# Nanobody variants against a DUF5329 domain-containing protein

Our target is a DUF5329 domain-containing protein.

Target sequence: MRTQSITALVLSLASQSALASTASDVLYLIEQMNSSPCTFIRNGDEHNGQEAAAHLRRKWDYAKDDVTSTQVFIDEVASKSWFTGRAYQVVCDGQSTSSAEWLSQKLLSKPN

Starting nanobody, numbered sequentially like the target: QLQLVESGGGLVQAGGSLRLSCTASGRTVSMGWFRQGPGKEREFVASIIWLDGSTYYADSVKGRFTISRDNAKNTLYLQMNSLKSEDTAVYYCAKINFSSVLTEDLWTDDVAVWGKGTRVTVSS

Here is the predicted structure of the unmutated complex.
Amino acid sequence: MRTQSITALVLSLASQSALASTASDVLYLIEQMNSSPCTFIRNGDEHNGQEAAAHLRRKWDYAKDDVTSTQVFIDEVASKSWFTGRAYQVVCDGQSTSSAEWLSQKLLSKPN
Amino acid sequence: QLQLVESGGGLVQAGGSLRLSCTASGRTVSMGWFRQGPGKEREFVASIIWLDGSTYYADSVKGRFTISRDNAKNTLYLQMNSLKSEDTAVYYCAKINFSSVLTEDLWTDDVAVWGKGTRVTVSS
């Protein structure tokens, strides 16, 4: 059974690389929010980009060991209240979108 | 890997109080307590969302039990007051599955990590 050691090594390297990439994406998304002039709606309350980003960073700090990909971060951390289940919203120039959609578009625009 | 260690179980008279503790080896989003009485299935007792302190309770313990946490010690507590004989059980600290955090009707399938349990016996 000569191939199991090689498979284990490859999986270990891929897992560590994927986690580093996820953390980089998460920090990028938080900074996109931090520098945004949009209004961020959480449980019916309005927040500026700096306030929203600080809150998201606190959520990330509690969730990072459960976040296995950038998509998990968007879907389970950044998109909704853990208490109420209400989806977060972003209002830019009078147009409302979900925070999940907004962050997904920012991620697609991330420089390599 | 998250590790959970319970303590504080023991023998207590009906009407009495007891506080359970659970030390977690790291941060997590949501934790709770389950219990298993003699001959019964393991059942939900209480849960808390670590960040904002939001709590959920099984109907059988509302008003008598209080779940809380200490961020500095990574420690979860269950304060049990007005204890009854039906509260006799092994109490388990639990990490709630990330996908189940918002679920109020928690079952054992919603648990990602279990502690080893601490026994509580309520005598009449």

Every structure and binding effect here is computed rather than measured, so take each as a prediction.

## 1. Val29Ile + Leu102Gly

We begin with Val29Ile + Leu102Gly. The nanobody's Val29 touches target Ala63 and Trp82, while its Leu102 covers target Lys80, Trp82, Phe83 and Gly85. The design ranks about level with the start, which remains the parent sequence, our best so far. Isoleucine adds target Tyr62, glycine only grazes Trp82, and binder Phe98 loses Ala63, so gains and losses may cancel.

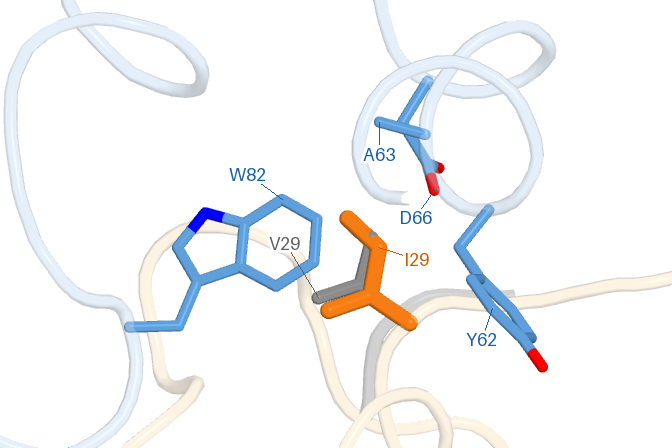
Val29Ile, old side chain gray and new orange, with target Tyr62, Ala63 and Trp82 in blue. These views use one predicted model apiece and draw its polar contacts as dashes; some don't hold up in repeat predictions, and the text doesn't count them.

## 2. Phe98Leu

Next comes Phe98Leu, replacing a ring that lies against target Ala63, Asp66, Glu76, Val77 and Trp82. The calculation is essentially indifferent, and we keep the parent sequence. Leucine retains Asp66, Glu76 and Trp82, suggesting that the ring's extra reach adds little.

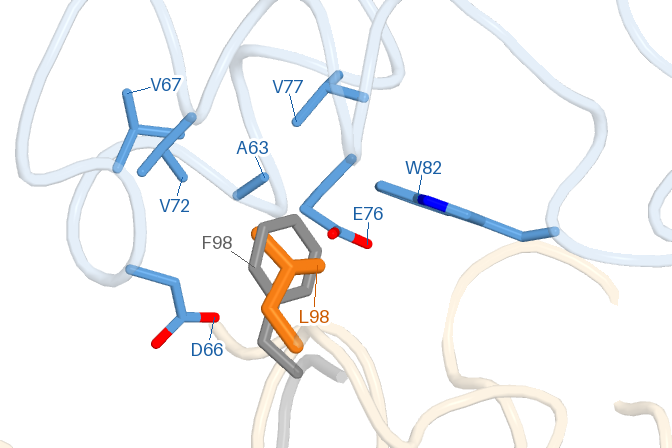
Phe98Leu among target Ala63, Asp66, Glu76, Val77 and Trp82.

## 3. Thr55Ala + Leu102Tyr

Now take Thr55Ala + Leu102Tyr. The threonine has no steady target contact, and the leucine rests on the target's Trp82 loop. This design ranks better and becomes the parent sequence. Alanine brushes target Phe83. Tyrosine gives up Phe83 but keeps Lys80, Trp82 and Gly85, and its backbone hydrogen-bonds to that of Trp82. That bond may help, although we cannot credit either change alone.

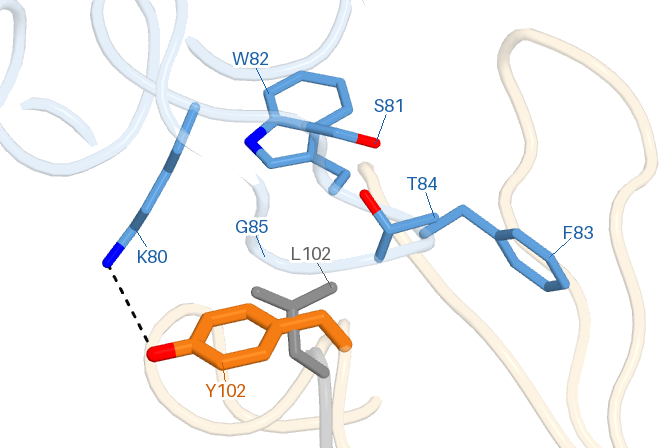
Leu102Tyr beside the target loop from Lys80 to Gly85.

## 4. Phe98Gly + Val101Ile

In Phe98Gly + Val101Ile, both old residues touch target Trp82, and the phenylalanine also reaches helical residues including Asp66, Val72 and Glu76. The pair is strongly disfavored by the calculation and is dropped. No reliable bound structure emerges. Glycine plausibly leaves a cavity and loosens the binder's loop, but isoleucine could also contribute.

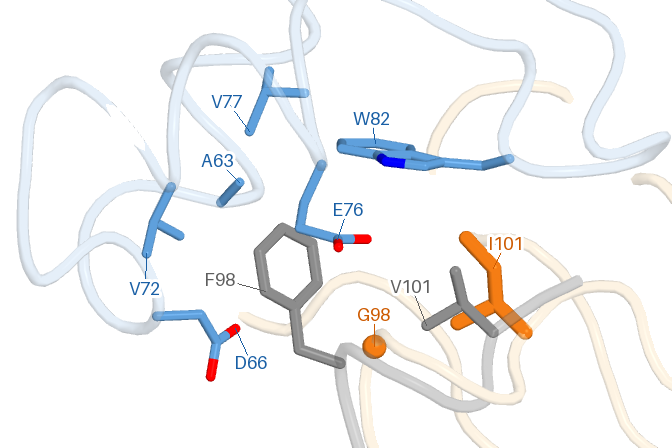
Phe98Gly + Val101Ile overlaid on the earlier pose, near target Asp66, Glu76 and Trp82.

## 5. Phe98Leu

We return to Phe98Leu, now alongside Ala55 and Tyr102. Here the ring touches target Ala63, Asp66, Val72, Glu76, Val77 and Trp82. The change is computed to be favorable, and we carry it forward. Leucine again keeps Asp66, Glu76 and Trp82, while binder Leu51 gains contact with Trp82. A small shift in seating might explain why a previously neutral change now helps.

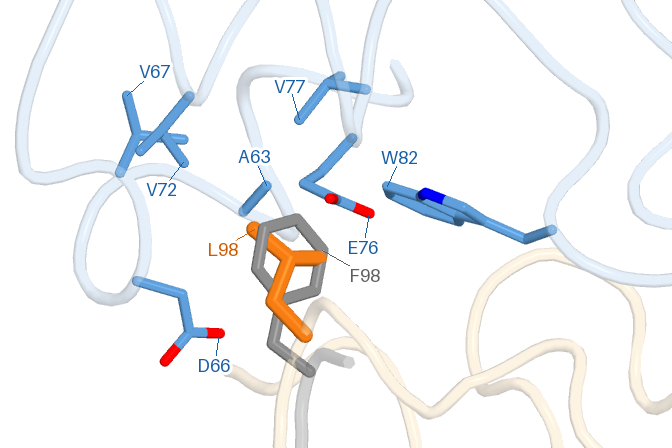
Phe98Leu with target Asp66, Val72, Glu76 and Trp82.

## 6. Val29Ile

What about Val29Ile alone? The valine sits against target Tyr62, Ala63 and Trp82. The design ranks far worse, with no dependable placement, so valine stays. An extra carbon may crowd this spot. Yet design 1 tolerated it with Thr55, Phe98 and Gly102, so the available room seems to depend on the rest of the binder.

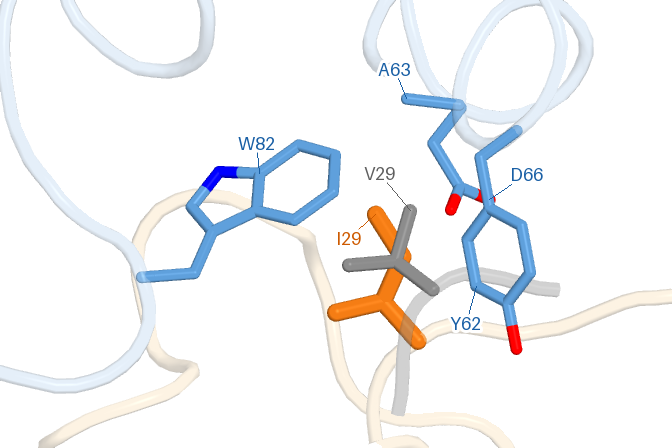
Val29Ile near target Tyr62, Ala63 and Trp82.

## 7. Ile49Tyr + Ser54Met

Ile49Tyr + Ser54Met alters two residues touching target Phe83, with the isoleucine also meeting Trp82. The calculation strongly disfavors the pair, and the parent sequence stands. The new contacts are uncertain, but both side chains grow, and either might crowd the target's aromatic rings.

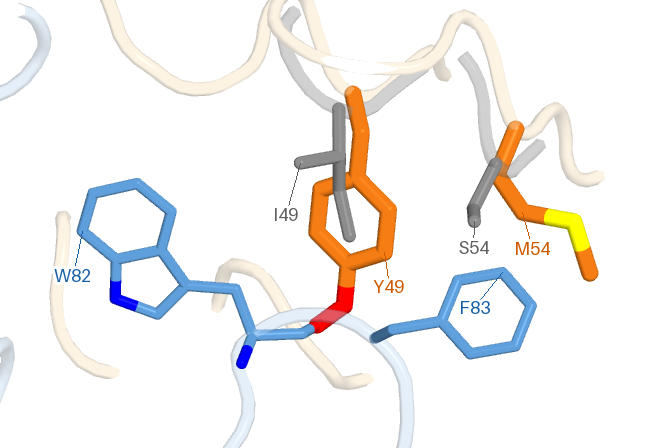
Ile49Tyr + Ser54Met beside target Trp82 and Phe83.

## 8. Trp50Val

With Trp50Val, we exchange an indole that leans on target Tyr62 for a short, branched side chain. This is computed to be highly unfavorable, so tryptophan remains. The model cannot seat the nanobody convincingly. Valine probably offers too little surface to replace a broad aromatic contact.

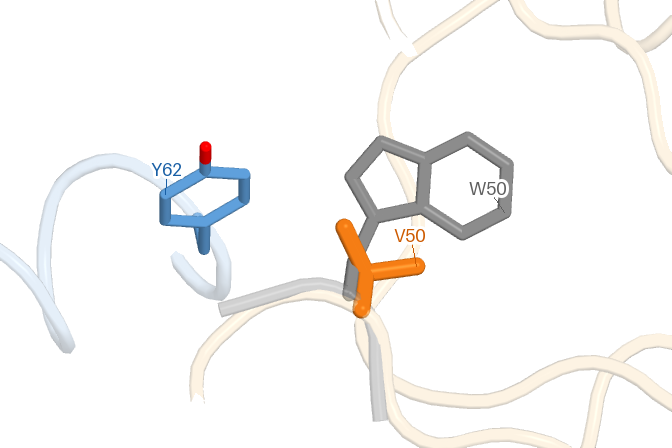
Trp50Val next to target Tyr62.

## 9. Val29Tyr

Val29Tyr takes us back to the valine between target Tyr62, Ala63 and Trp82. It ranks far worse than the parent sequence and is set aside. We have no trustworthy complex, but a phenol ring is likely too bulky where even isoleucine is disfavored in this background.

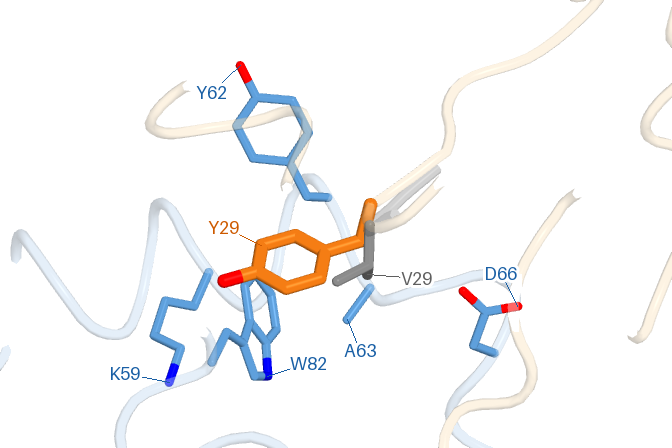
Val29Tyr overlaid on the earlier pose, among target Tyr62, Ala63 and Trp82.

## 10. Thr28Leu + Tyr102Asp

Consider Thr28Leu + Tyr102Asp. The threonine skims target Tyr62, while the tyrosine lies along target Lys80, Trp82 and Gly85 and makes its backbone hydrogen bond. Together the changes are computed to be very unfavorable, and neither is kept. The bound arrangement is unresolved. Placing a charge against Trp82 could be costly, though we cannot exclude an effect of leucine.

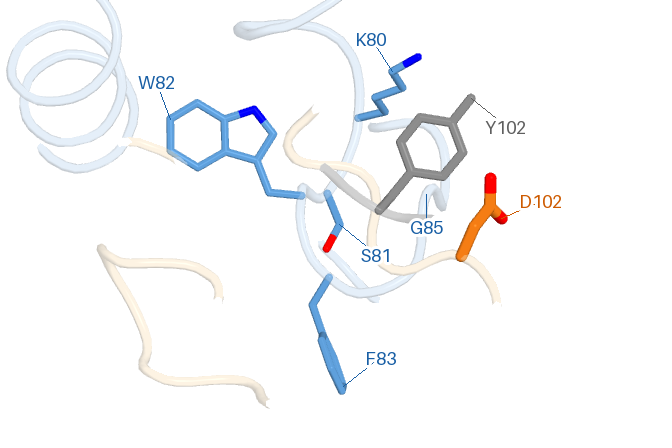
Tyr102Asp overlaid on the earlier pose, by target Lys80, Trp82 and Gly85.

## 11. Thr28Tyr + Ser99His

Thr28Tyr + Ser99His changes residues that lightly touch target Tyr62 and Glu76, respectively. The ranking hardly moves, and the parent sequence stays. Tyrosine still only grazes Tyr62, while histidine hydrogen-bonds to Glu76. Such a bond may simply replace one with water, bringing little net gain.

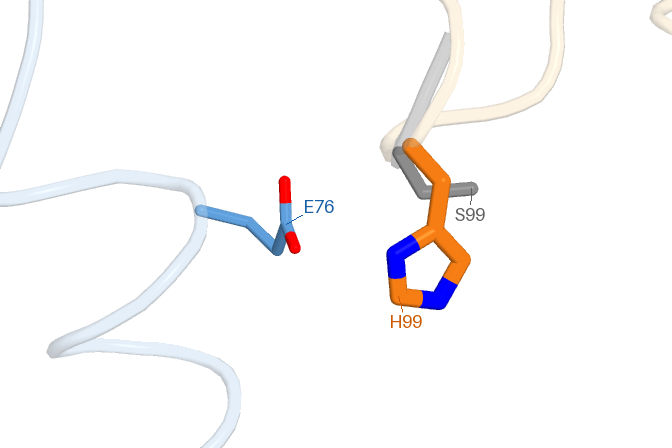
Ser99His beside target Glu76.

## 12. Val29Leu + Tyr102Met

Our next design is Val29Leu + Tyr102Met. Both old residues meet target Trp82, with valine also touching Tyr62 and Ala63, and tyrosine Lys80 and Gly85. It is heavily disfavored by the calculation, lacks a credible bound position and is discarded. Enlarging binder residue 29 is a reasonable suspect, given designs 6 and 9, but methionine's share is unknown.

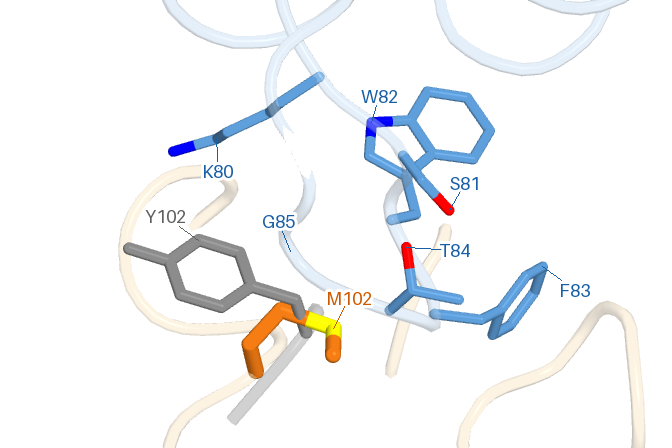
Tyr102Met along target Lys80 through Gly85.

## 13. Tyr56Phe + Leu98Tyr

Now look at Tyr56Phe + Leu98Tyr. Binder Tyr56 rests on target Phe83 and hydrogen-bonds to its backbone, while Leu98 contacts target Asp66, Glu76 and Trp82. The design ranks far worse, so both old residues remain. Without a reliable structure, we can only suggest that losing a hydroxyl at 56 removes the bond, or that adding one at 98 fits poorly.

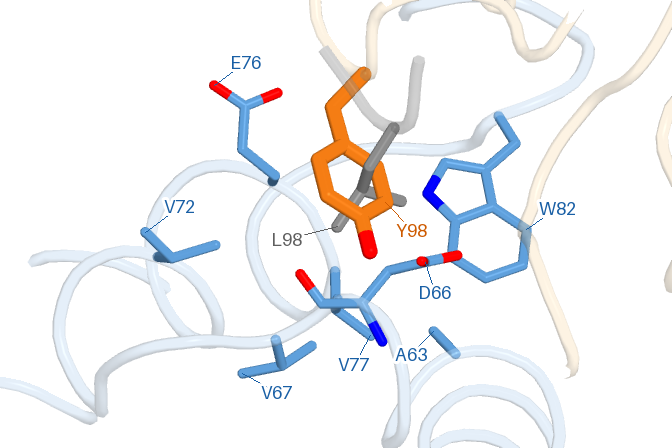
Leu98Tyr among target Asp66, Glu76 and Trp82.

## 14. Val29Gly + Leu98Tyr

Val29Gly + Leu98Tyr replaces the valine on target Tyr62 and Ala63 and the leucine on target Asp66 and Glu76, both also touching Trp82. The calculation strongly disfavors it, giving no clear binding mode, and we keep the parent sequence. Tyr98 is shared with design 13, but glycine also removes a packing side chain, so either could be responsible.

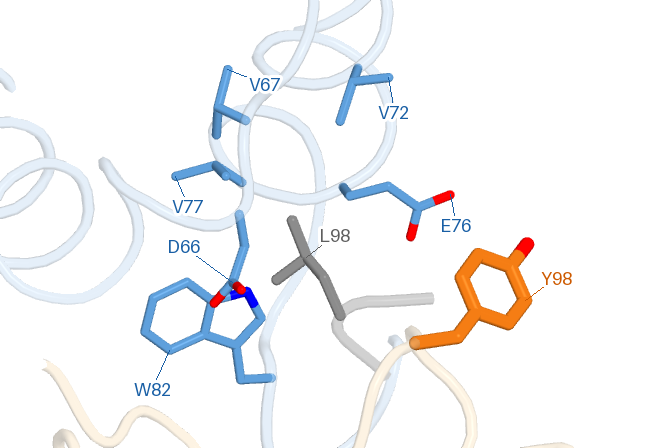
Leu98Tyr overlaid on the earlier pose, near target Asp66, Glu76 and Trp82.

## 15. Leu51Glu + Lys95Ser

In Leu51Glu + Lys95Ser, the old leucine touches target Tyr62 and Trp82, and the lysine forms a salt bridge with target Asp66. The pair is computed to be strongly unfavorable and goes no further. Its placement is uncertain. Glutamate would put charge between aromatic rings, and serine cannot keep the salt bridge, so both may carry a cost.

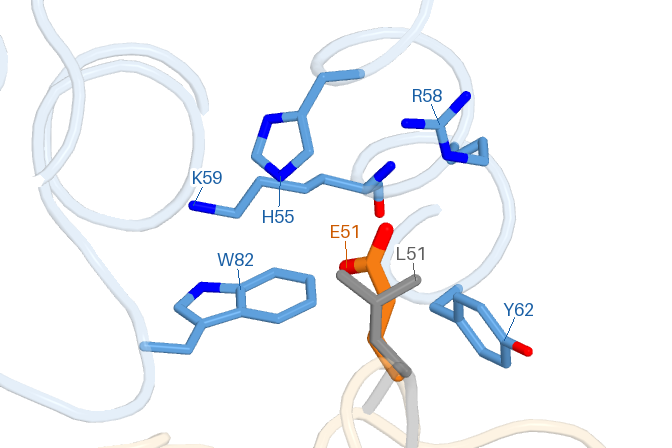
Leu51Glu overlaid on the earlier pose, with target Lys59, Tyr62 and Trp82.

## 16. Ser54Asn + Tyr102Gly

Next is Ser54Asn + Tyr102Gly. The serine touches target Phe83, while the tyrosine covers target Lys80, Trp82 and Gly85, with a backbone hydrogen bond to Trp82. This design is favored by the calculation and becomes the parent sequence. Asparagine keeps Phe83, and glycine merely brushes Trp82 and Phe83. These contacts do not explain the gain, though they suggest the backbone bond is dispensable.

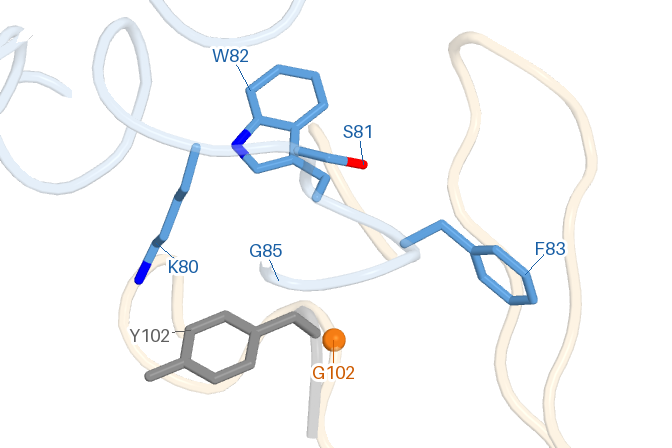
Tyr102Gly beside target Lys80, Trp82, Phe83 and Gly85.

## 17. Leu98Val

Leu98Val shortens a side chain that now touches target Asp66 and Glu76. The design ranks far worse, and leucine stays. Valine keeps both contacts, but binder Val29 loses target Tyr62. Perhaps branching closer to the backbone shifts how the nanobody sits.

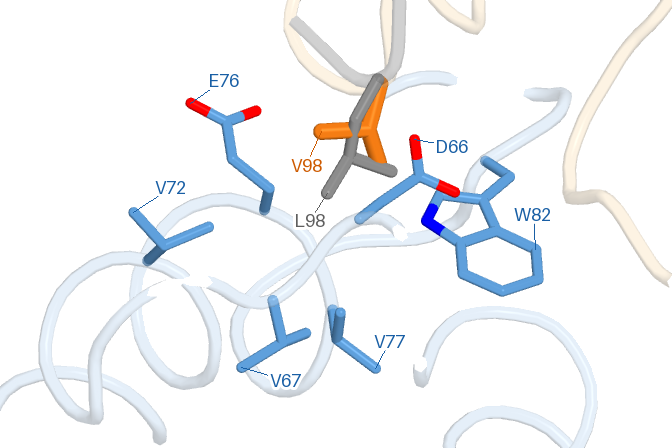
Leu98Val among target Asp66, Glu76 and Trp82.

## What this target wants from a binder

Design 16 is the best overall and ranks far better than the start, with a confidently predicted interface. It carries Ser54Asn + Thr55Ala + Phe98Leu + Leu102Gly.

Final sequence: QLQLVESGGGLVQAGGSLRLSCTASGRTVSMGWFRQGPGKEREFVASIIWLDGNAYYADSVKGRFTISRDNAKNTLYLQMNSLKSEDTAVYYCAKINLSSVGTEDLWTDDVAVWGKGTRVTVSS

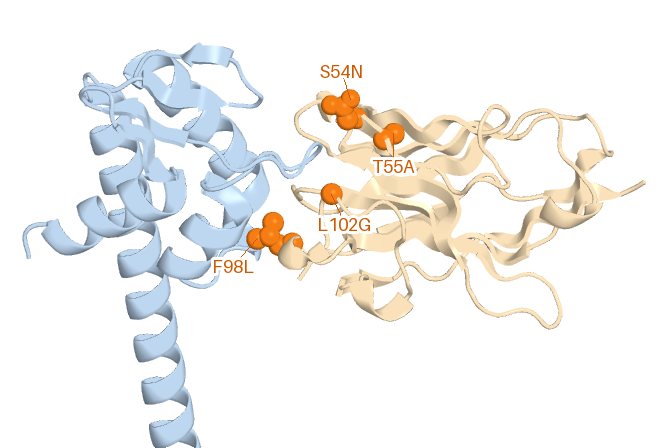
The final complex, target pale blue and binder pale orange, with side chains that differ from the start as orange spheres.

The predictions favor hydrophobic cover for target Tyr62, Trp82 and Phe83, supplied by binder Val29, Ile49, Trp50, Leu51, Tyr56 and Val101. Polar contacts accompany it: binder Lys95 pairs with target Asp66, Tyr56 hydrogen-bonds to the backbone of target Phe83, and Asn71 hydrogen-bonds to target Tyr62.

Single changes give the clearest guidance. In the later backgrounds, the calculation prefers a compact valine at binder position 29, a broad tryptophan at 50, and leucine over phenylalanine or valine at 98. Position 102 can do without a large side chain.

The predictions argue against enlarging 29 in those backgrounds or reducing 50 or 98 to valine. Paired changes add more tentative warnings: bulk at 49 and 54, acidic residues at 51 or 102, glycine or tyrosine at 98, and loss of the Tyr56 hydroxyl or Lys95 charge.